The target is phosphoribosylformylglycinamidine cyclo-ligase, a purine biosynthesis enzyme, here from a Terrabacteria group organism. The site spans several helices and loops, and the binder is a 119-residue nanobody.

Target sequence: MSRYEEAGVNIEAGYELVNRIKEAVNSTHRQGMMTGIGSFGGMFDLGELKFRHPILISGTDGVGTKLLIAQQMNRHYTIGIDVVAMCVNDVLAQGAEPLYFLDYIATGHNDPAKMAQIVEGVATGCQQANAALVGGETAEMPDMYSEDEYDLAGTVTGVVEKDALLTSANPEAGDILVGLPSSGLHSNGFSLVRQILFKDHQIQLNDQPEILGGETVGTTLLTPTKIYVQAVLPLLKDHLKPYYRWRSPRKCSTNDW

Starting nanobody: ELQLVESGGGLVQAGGSLTVSCAASGDISSLPSMGWSRQAPGKERELVAEIYLQWSTNYADTVKGRFTISRDNAKNTLYLQMNSLKPEDTAMYYCAAMPPDSYPLRSHWGQGTQVTVSG

Computed backbone of the complex, before any changes:
Amino acid sequence: MSRYEEAGVNIEAGYELVNRIKEAVNSTHRQGMMTGIGSFGGMFDLGELKFRHPILISGTDGVGTKLLIAQQMNRHYTIGIDVVAMCVNDVLAQGAEPLYFLDYIATGHNDPAKMAQIVEGVATGCQQANAALVGGETAEMPDMYSEDEYDLAGTVTGVVEKDALLTSANPEAGDILVGLPSSGLHSNGFSLVRQILFKDHQIQLNDQPEILGGETVGTTLLTPTKIYVQAVLPLLKDHLKPYYRWRSPRKCSTNDW
Amino acid sequence: ELQLVESGGGLVQAGGSLTVSCAASGDISSLPSMGWSRQAPGKERELVAEIYLQWSTNYADTVKGRFTISRDNAKNTLYLQMNSLKPEDTAMYYCAAMPPDSYPLRSHWGQGTQVTVSG
């Protein structure tokens, strides 16, 4: 046993996680992503995109207490999509094209298999958002987190031309309101969701109620937050300056329940 | 539409081994989550094993060390190698997949293959 395992830090697990992450990062390649030896700190080549007056818009967010459901179910893939959705949908609402994403995972124990699921989910969310996964941090903190606990957050940076920013001043009377469906309970308000379902109504994650078509409550609750970039971005770039309101997943919503 | 077809079930003596297979109608390389569940007579369906991509496996406690899940994306096939079989492993075994773009998340099930362990 290495001295680092005796202190609650597993160095070999960190190396395995890095190897598994490399394939995920490569899957998110896009214009502006820098490649080559010595890429550090999440670099992105904005000059490749030929903006005239770029405005950078960044968003930072976490998954929140939905993570407790993922940890209880031992399923860690879909919350990776959630963290990307929480970040990118907000910058998209301002008209920005997502460019790159950075994740942050804090955990009590760096389990390579669990961390690989999380990062594969983040990479999938990045692919859906056409954002480059350019870096991130996995921090093993056994004194702050129990062995099976983790927290997940991320940061996105997007870009928009100054004259293409979407503001509350753009809508006019007579405009058409177009709604995009949610995927269900997005990754906001899960403290209340958990209180209602598990404490107030004594529902179990492995319950298979008929109204859910025989699927477990836990699996249904892990449905990822929808990423709207591919639906909206073509309208921003090619033909229209759409006016839309993003119903934030930060508010408790039951759109499909 | 994704279709999953299990095969390889049958009768086997306690202590024996059996491999069940699940053939998919489409490219499984785009399916991050696949797995096996089983249902014994008079019991609810229970998760046996699942595999996320090619990296991460999860097993029910009752089968750890005896069962191995694997996937061959080139053949669009999921496998369950079952060793040291016990009579309590007798069940209908179902292949499942969860496409990542299912809203809500929903398992797609095959029709199942019967495994019966005697002795």

Every structure and binding verdict here is computed, not measured. Numbering runs sequentially along each chain rather than following an antibody scheme. Each variant adds one mutation to the running best, initially the starting nanobody, and is compared with it.

Problem: Is predicted binding lower or higher after P104L, in CDR3?

Solution: Much lower. The binder's P104 only grazes target T223, yet with leucine there the nanobody has no reliable pose. So little contact cannot explain the loss. Proline restricts the backbone, so it may hold the loop in shape for its neighbours.

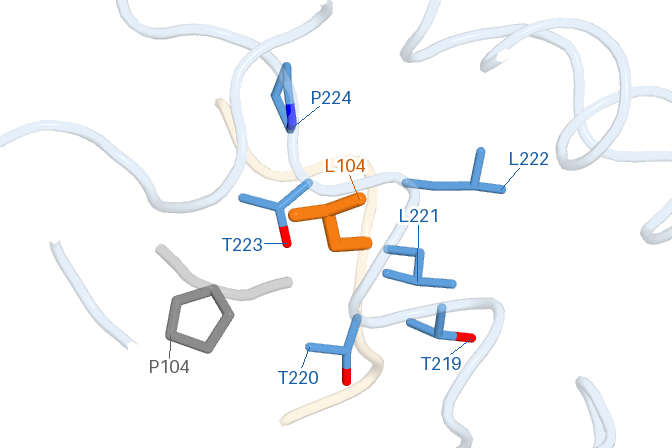
P104L laid onto the earlier pose, with the old side chain gray, the new one orange and target residues T219 to P224 blue. Dashes in these pictures mark polar contacts in a single prediction; the description keeps to bonds found in a majority of the models.

Problem: Is the R106Y variant, also in CDR3, predicted to bind better than the running best?

Solution: No, it is predicted to be far poorer. Arginine lightly brushes target L212, G213 and E215, while the tyrosine variant cannot be placed with confidence. A positive charge near the acidic E215 may be useful even without a salt bridge.

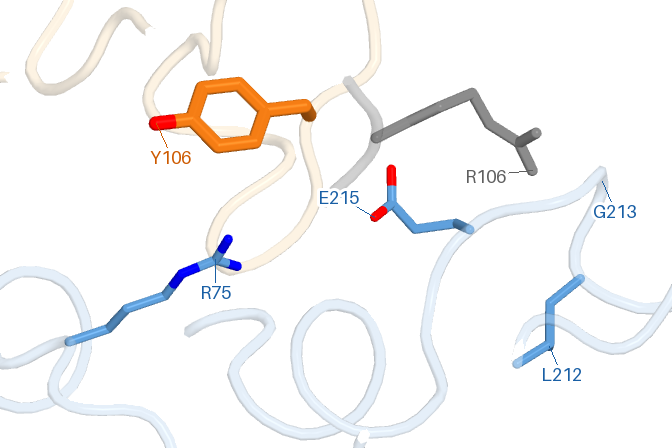
R106Y laid onto the earlier pose, beside target R75, L212, G213 and E215.

Problem: Is Y103L, in CDR3, expected to increase affinity?

Solution: No, a large decrease is expected. Tyrosine rests against target S183 and P224, and leucine leaves the pose uncertain. Aromatic rings often stack well on proline, and a shorter, branched side chain probably cannot reproduce that fit.

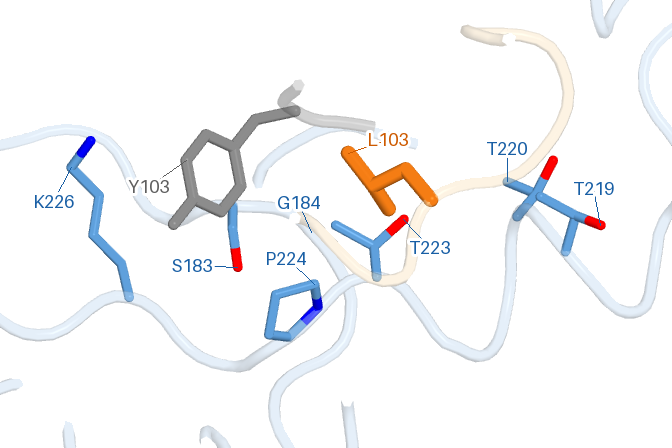
Y103L laid onto the earlier pose, with target residues including S183, T223 and P224.

Problem: Would the Y52F variant, in CDR2, outcompete the running best?

Solution: No, it is predicted to lose, so the starting design stays. Tyrosine lies against target R75, Y77 and Q117. Phenylalanine keeps only Q117, and the binder's S56 stops packing against that glutamine. Only a hydroxyl is removed, which suggests that its reach or polarity matters.

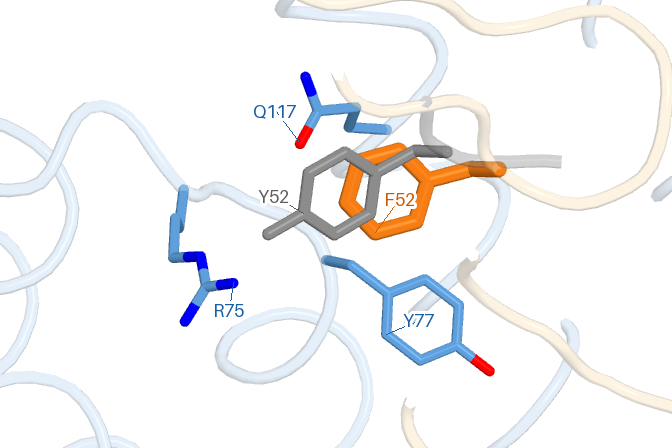
Y52F with target R75, Y77 and Q117.

Problem: How would you characterise the effect of Y52W on binding?

Solution: Strongly favourable in the prediction, and this variant becomes the running best. Tryptophan meets the same target residues as tyrosine: R75, Y77 and Q117. Elsewhere, binder N58 gains a hydrogen bond to the backbone of target N74 and binder M98 settles against target T219, though binder S56 loses its packing on Q117. Taken with Y52F, this suggests that the patch prefers a large aromatic with a polar group.

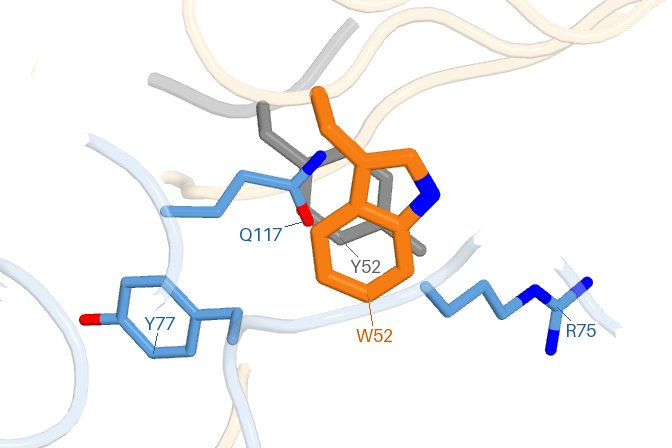
Y52W with target R75, Y77 and Q117.

Problem: Does W55G, in CDR2, help or hurt?

Solution: It hurts predicted binding badly. In the running best, W55 leans on target E16, L17 and R20, whereas glycine makes no lasting contact. Binder L53 also slips off target A116 and Q117, and binder S56 loses its hydrogen bond to Q117. A new contact between binder Q54 and target E120 apparently cannot make up for what may be a floppier loop.

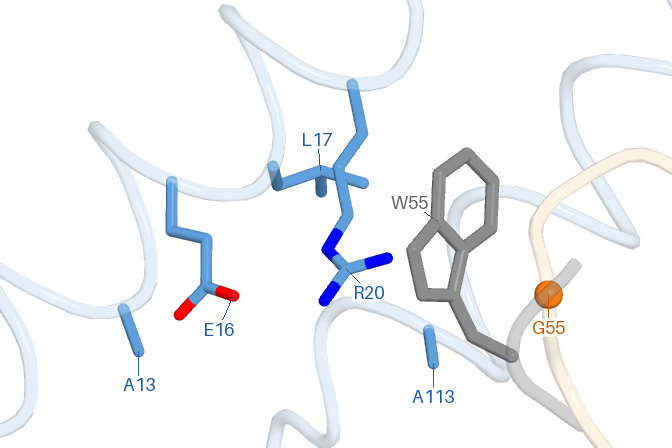
W55G with target A13, E16, L17, R20 and A113.

Problem: Is predicted binding lower or higher after W55N?

Solution: Neither; it is essentially the same, and the running best keeps W55. Asparagine also lacks a stable target contact. Binder W52 loses its packing on target Q117, as does binder L53 on A116 and Q117.

This time, however, the L53 backbone hydrogen bonds to Q117, and binder Q54 both hydrogen bonds to and rests against target R20. These gains plausibly offset the losses, so tryptophan's own contacts seem replaceable if the loop finds others.

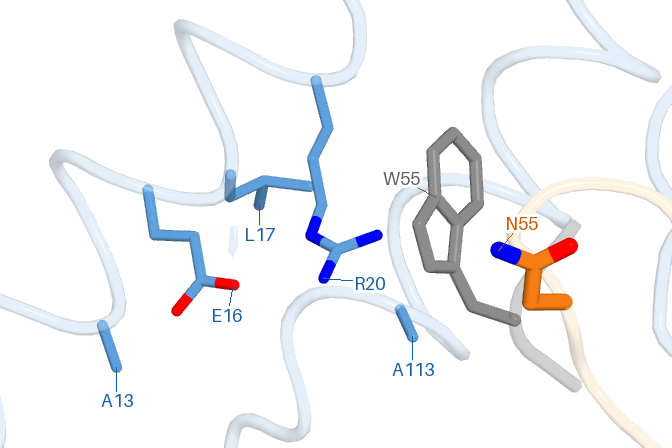
W55N with target A13, E16, L17, R20 and A113.

Problem: Is the L53Q variant, in CDR2, a better binder than the running best?

Solution: No, it is predicted to be poorer. Leucine lies along target A116, Q117 and E120, on one helix. Glutamine instead contacts target R20 and hydrogen bonds to it, while binder W52 gains target A116 but loses R75 and Y77. The new polar bond seems a poor trade for that packing.

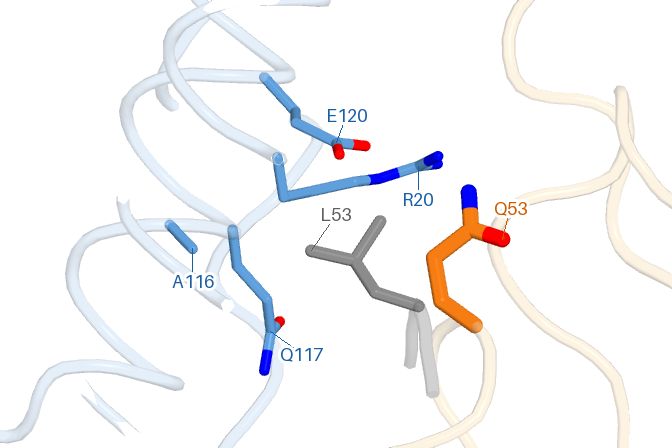
L53Q with target R20, A116, Q117 and E120.

Problem: Is L53G expected to increase affinity?

Solution: No, a decrease is expected. Glycine gives up leucine's hold on the helix and only skims target Y77 and E120. The pose shifts, bringing binder W52 onto target T78 and letting the backbones of binder Q54 and W55 hydrogen bond to E120. Meanwhile binder P32, W52 and W55 lose target Y77, Q117 and E16, respectively. Both mutations at position 53 suggest that nonpolar bulk helps seat CDR2.

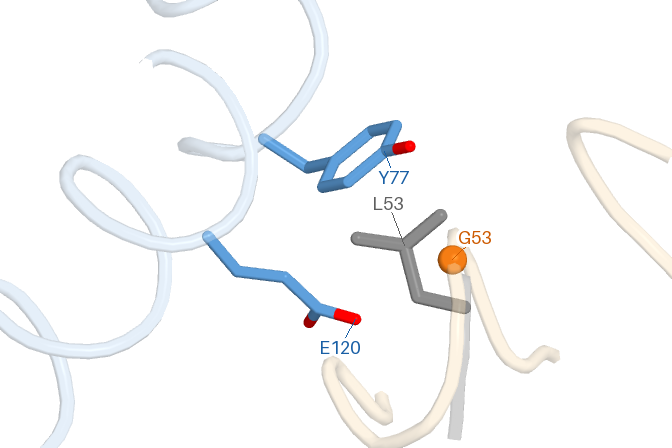
L53G with target Y77 and E120, the old binder laid onto the new pose.

Problem: Would the S107K variant, in CDR3, outcompete the running best?

Solution: No, it is predicted to lose by a wide margin. Serine hydrogen bonds through its backbone to target E215. Lysine lies against E215 and forms a salt bridge, but the nanobody adopts a different pose. Pairing opposite charges looks attractive, yet the longer side chain may not fit the original arrangement.

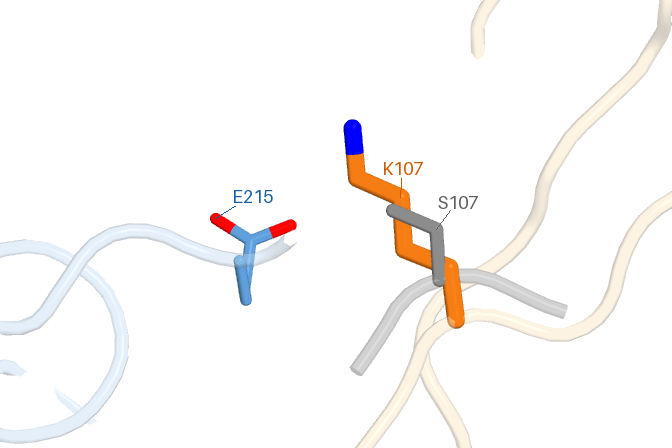
S107K with target E215, the old binder laid onto the new pose.

Problem: How would you characterise the effect of W55R, back in CDR2?

Solution: Very unfavourable for predicted binding. Arginine replaces tryptophan's packing on target E16, L17 and R20 with no persistent contact. Binder L53 loses target A116, and binder N58 loses a hydrogen bond to the backbone of target M73. Unlike asparagine, arginine brings no compensating bonds, and repulsion from R20 might add to the cost.

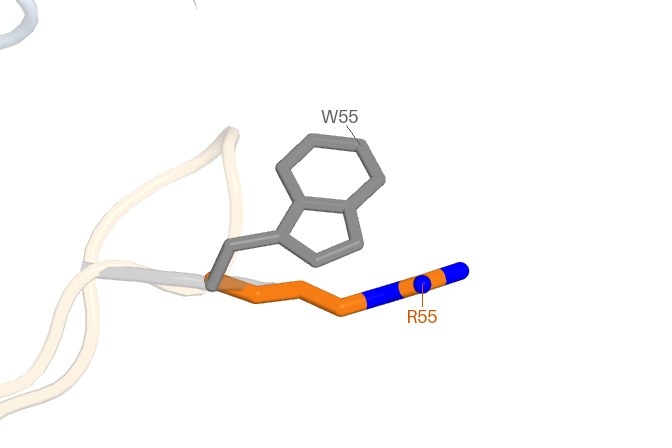
W55R, the old binder laid onto the new pose, with no target residue near enough to draw.

Problem: Does P32M, in CDR1, help or hurt?

Solution: It hurts predicted binding. Proline sits against target Y77, while methionine reaches target I81 and P224 in a shifted pose. Binder W52, L53 and W55 pick up target T78, T124 and A24, respectively, but W52 and L53 both leave target Q117, and L53 also leaves A116. The longer side chain may push CDR2 away from a better fit.

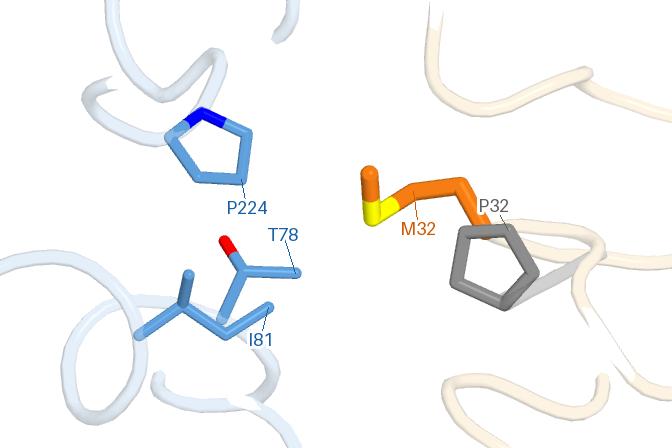
P32M with target T78, I81 and P224, the old binder laid onto the new pose.

Problem: Is predicted binding lower or higher after M98E, in CDR3?

Solution: Far lower. Methionine nestles against target T219, and with glutamate no dependable pose emerges. The two side chains are similar in length, so the likely cost is putting a charge where nonpolar packing was.

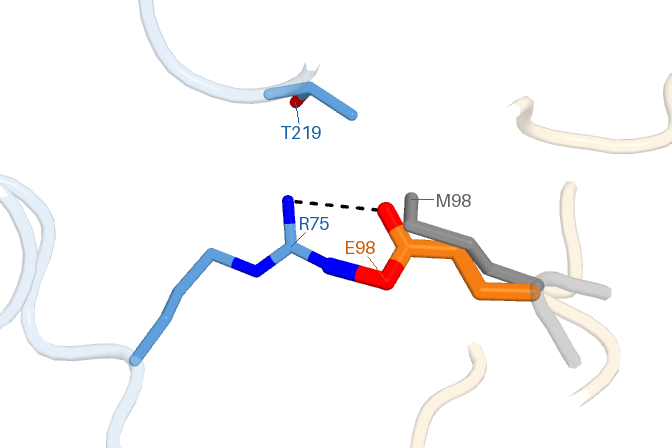
M98E with target R75 and T219.

Problem: Is the P100L variant, in CDR3, a better binder than the running best?

Solution: Yes, it is predicted to be better, and P100L joins Y52W in the running best. Proline contacts target Y77, and leucine keeps that contact while extending to T78. Binder L53 loses target E120 and binder L105 loses target L222, but the broader hydrophobic coverage around Y77 plausibly outweighs both.

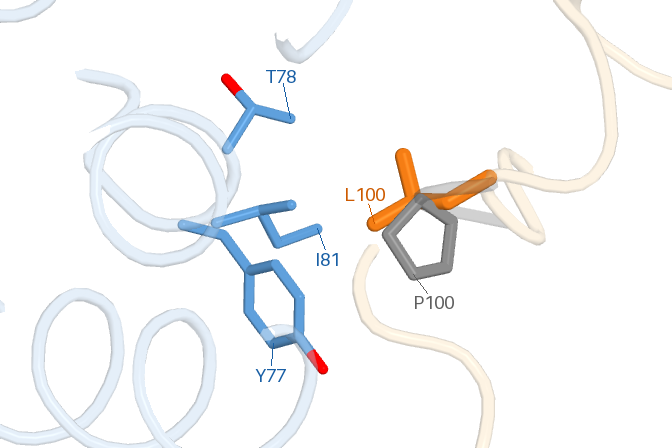
P100L with target Y77, T78 and I81.

Problem: With L100 in the binder, is W55G expected to increase affinity?

Solution: No, a large decrease is again expected, and W55 stays. Tryptophan now rests only on target R20, and glycine holds no contact. Binder Q54 again gains target E120, but binder L53 comes away from target Y77, A116 and Q117. Seeing this on both backgrounds suggests that glycine unsettles CDR2 without the replacement hydrogen bonds that accompany asparagine.

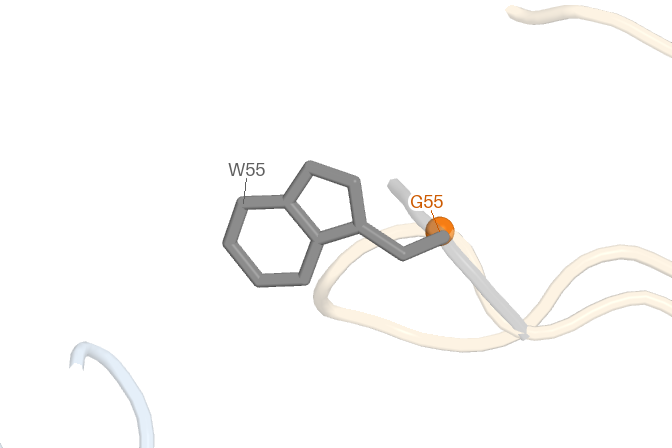
W55G, the old binder laid onto the new pose, with no target residue within drawing range.

The best design overall is Y52W/P100L. It is predicted to bind far better than the start, and its interface is modelled with confidence.

Final sequence: ELQLVESGGGLVQAGGSLTVSCAASGDISSLPSMGWSRQAPGKERELVAEIWLQWSTNYADTVKGRFTISRDNAKNTLYLQMNSLKPEDTAMYYCAAMPLDSYPLRSHWGQGTQVTVSG

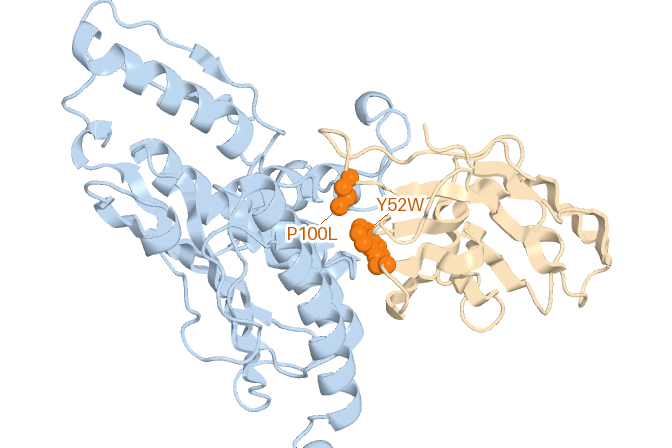
The final complex, with the target pale blue, the binder pale orange and the Y52W/P100L side chains as orange spheres.

So what does this target want? The predictions favour close packing around target Y77, supplied by binder P32, W52, L53 and L100. They prefer a compact proline at 32, a large aromatic with a polar group at 52, and leucine's nonpolar bulk at 53 and 100. At binder position 55, tryptophan against target R20 does well, and asparagine does about as well in the one background where it is tried. Binder E50 forms a salt bridge with target R75, while binder S56 and N58 hydrogen bond to target Q117 and N74, though no variant tests those positions.

Along the rest of CDR3, the predictions favour nonpolar M98 against target T219, aromatic Y103 against target P224, proline at 104, and arginine at 106 followed by a small serine near target E215. Binder L105, also untested, adds packing and a backbone hydrogen bond at target T223.

The predictions argue against glycine at binder positions 53 and 55, glutamine at 53, and the charges introduced by W55R, M98E and S107K. They favour extending the packing already in place over gaining a hydrogen bond or salt bridge at the expense of the surrounding fit.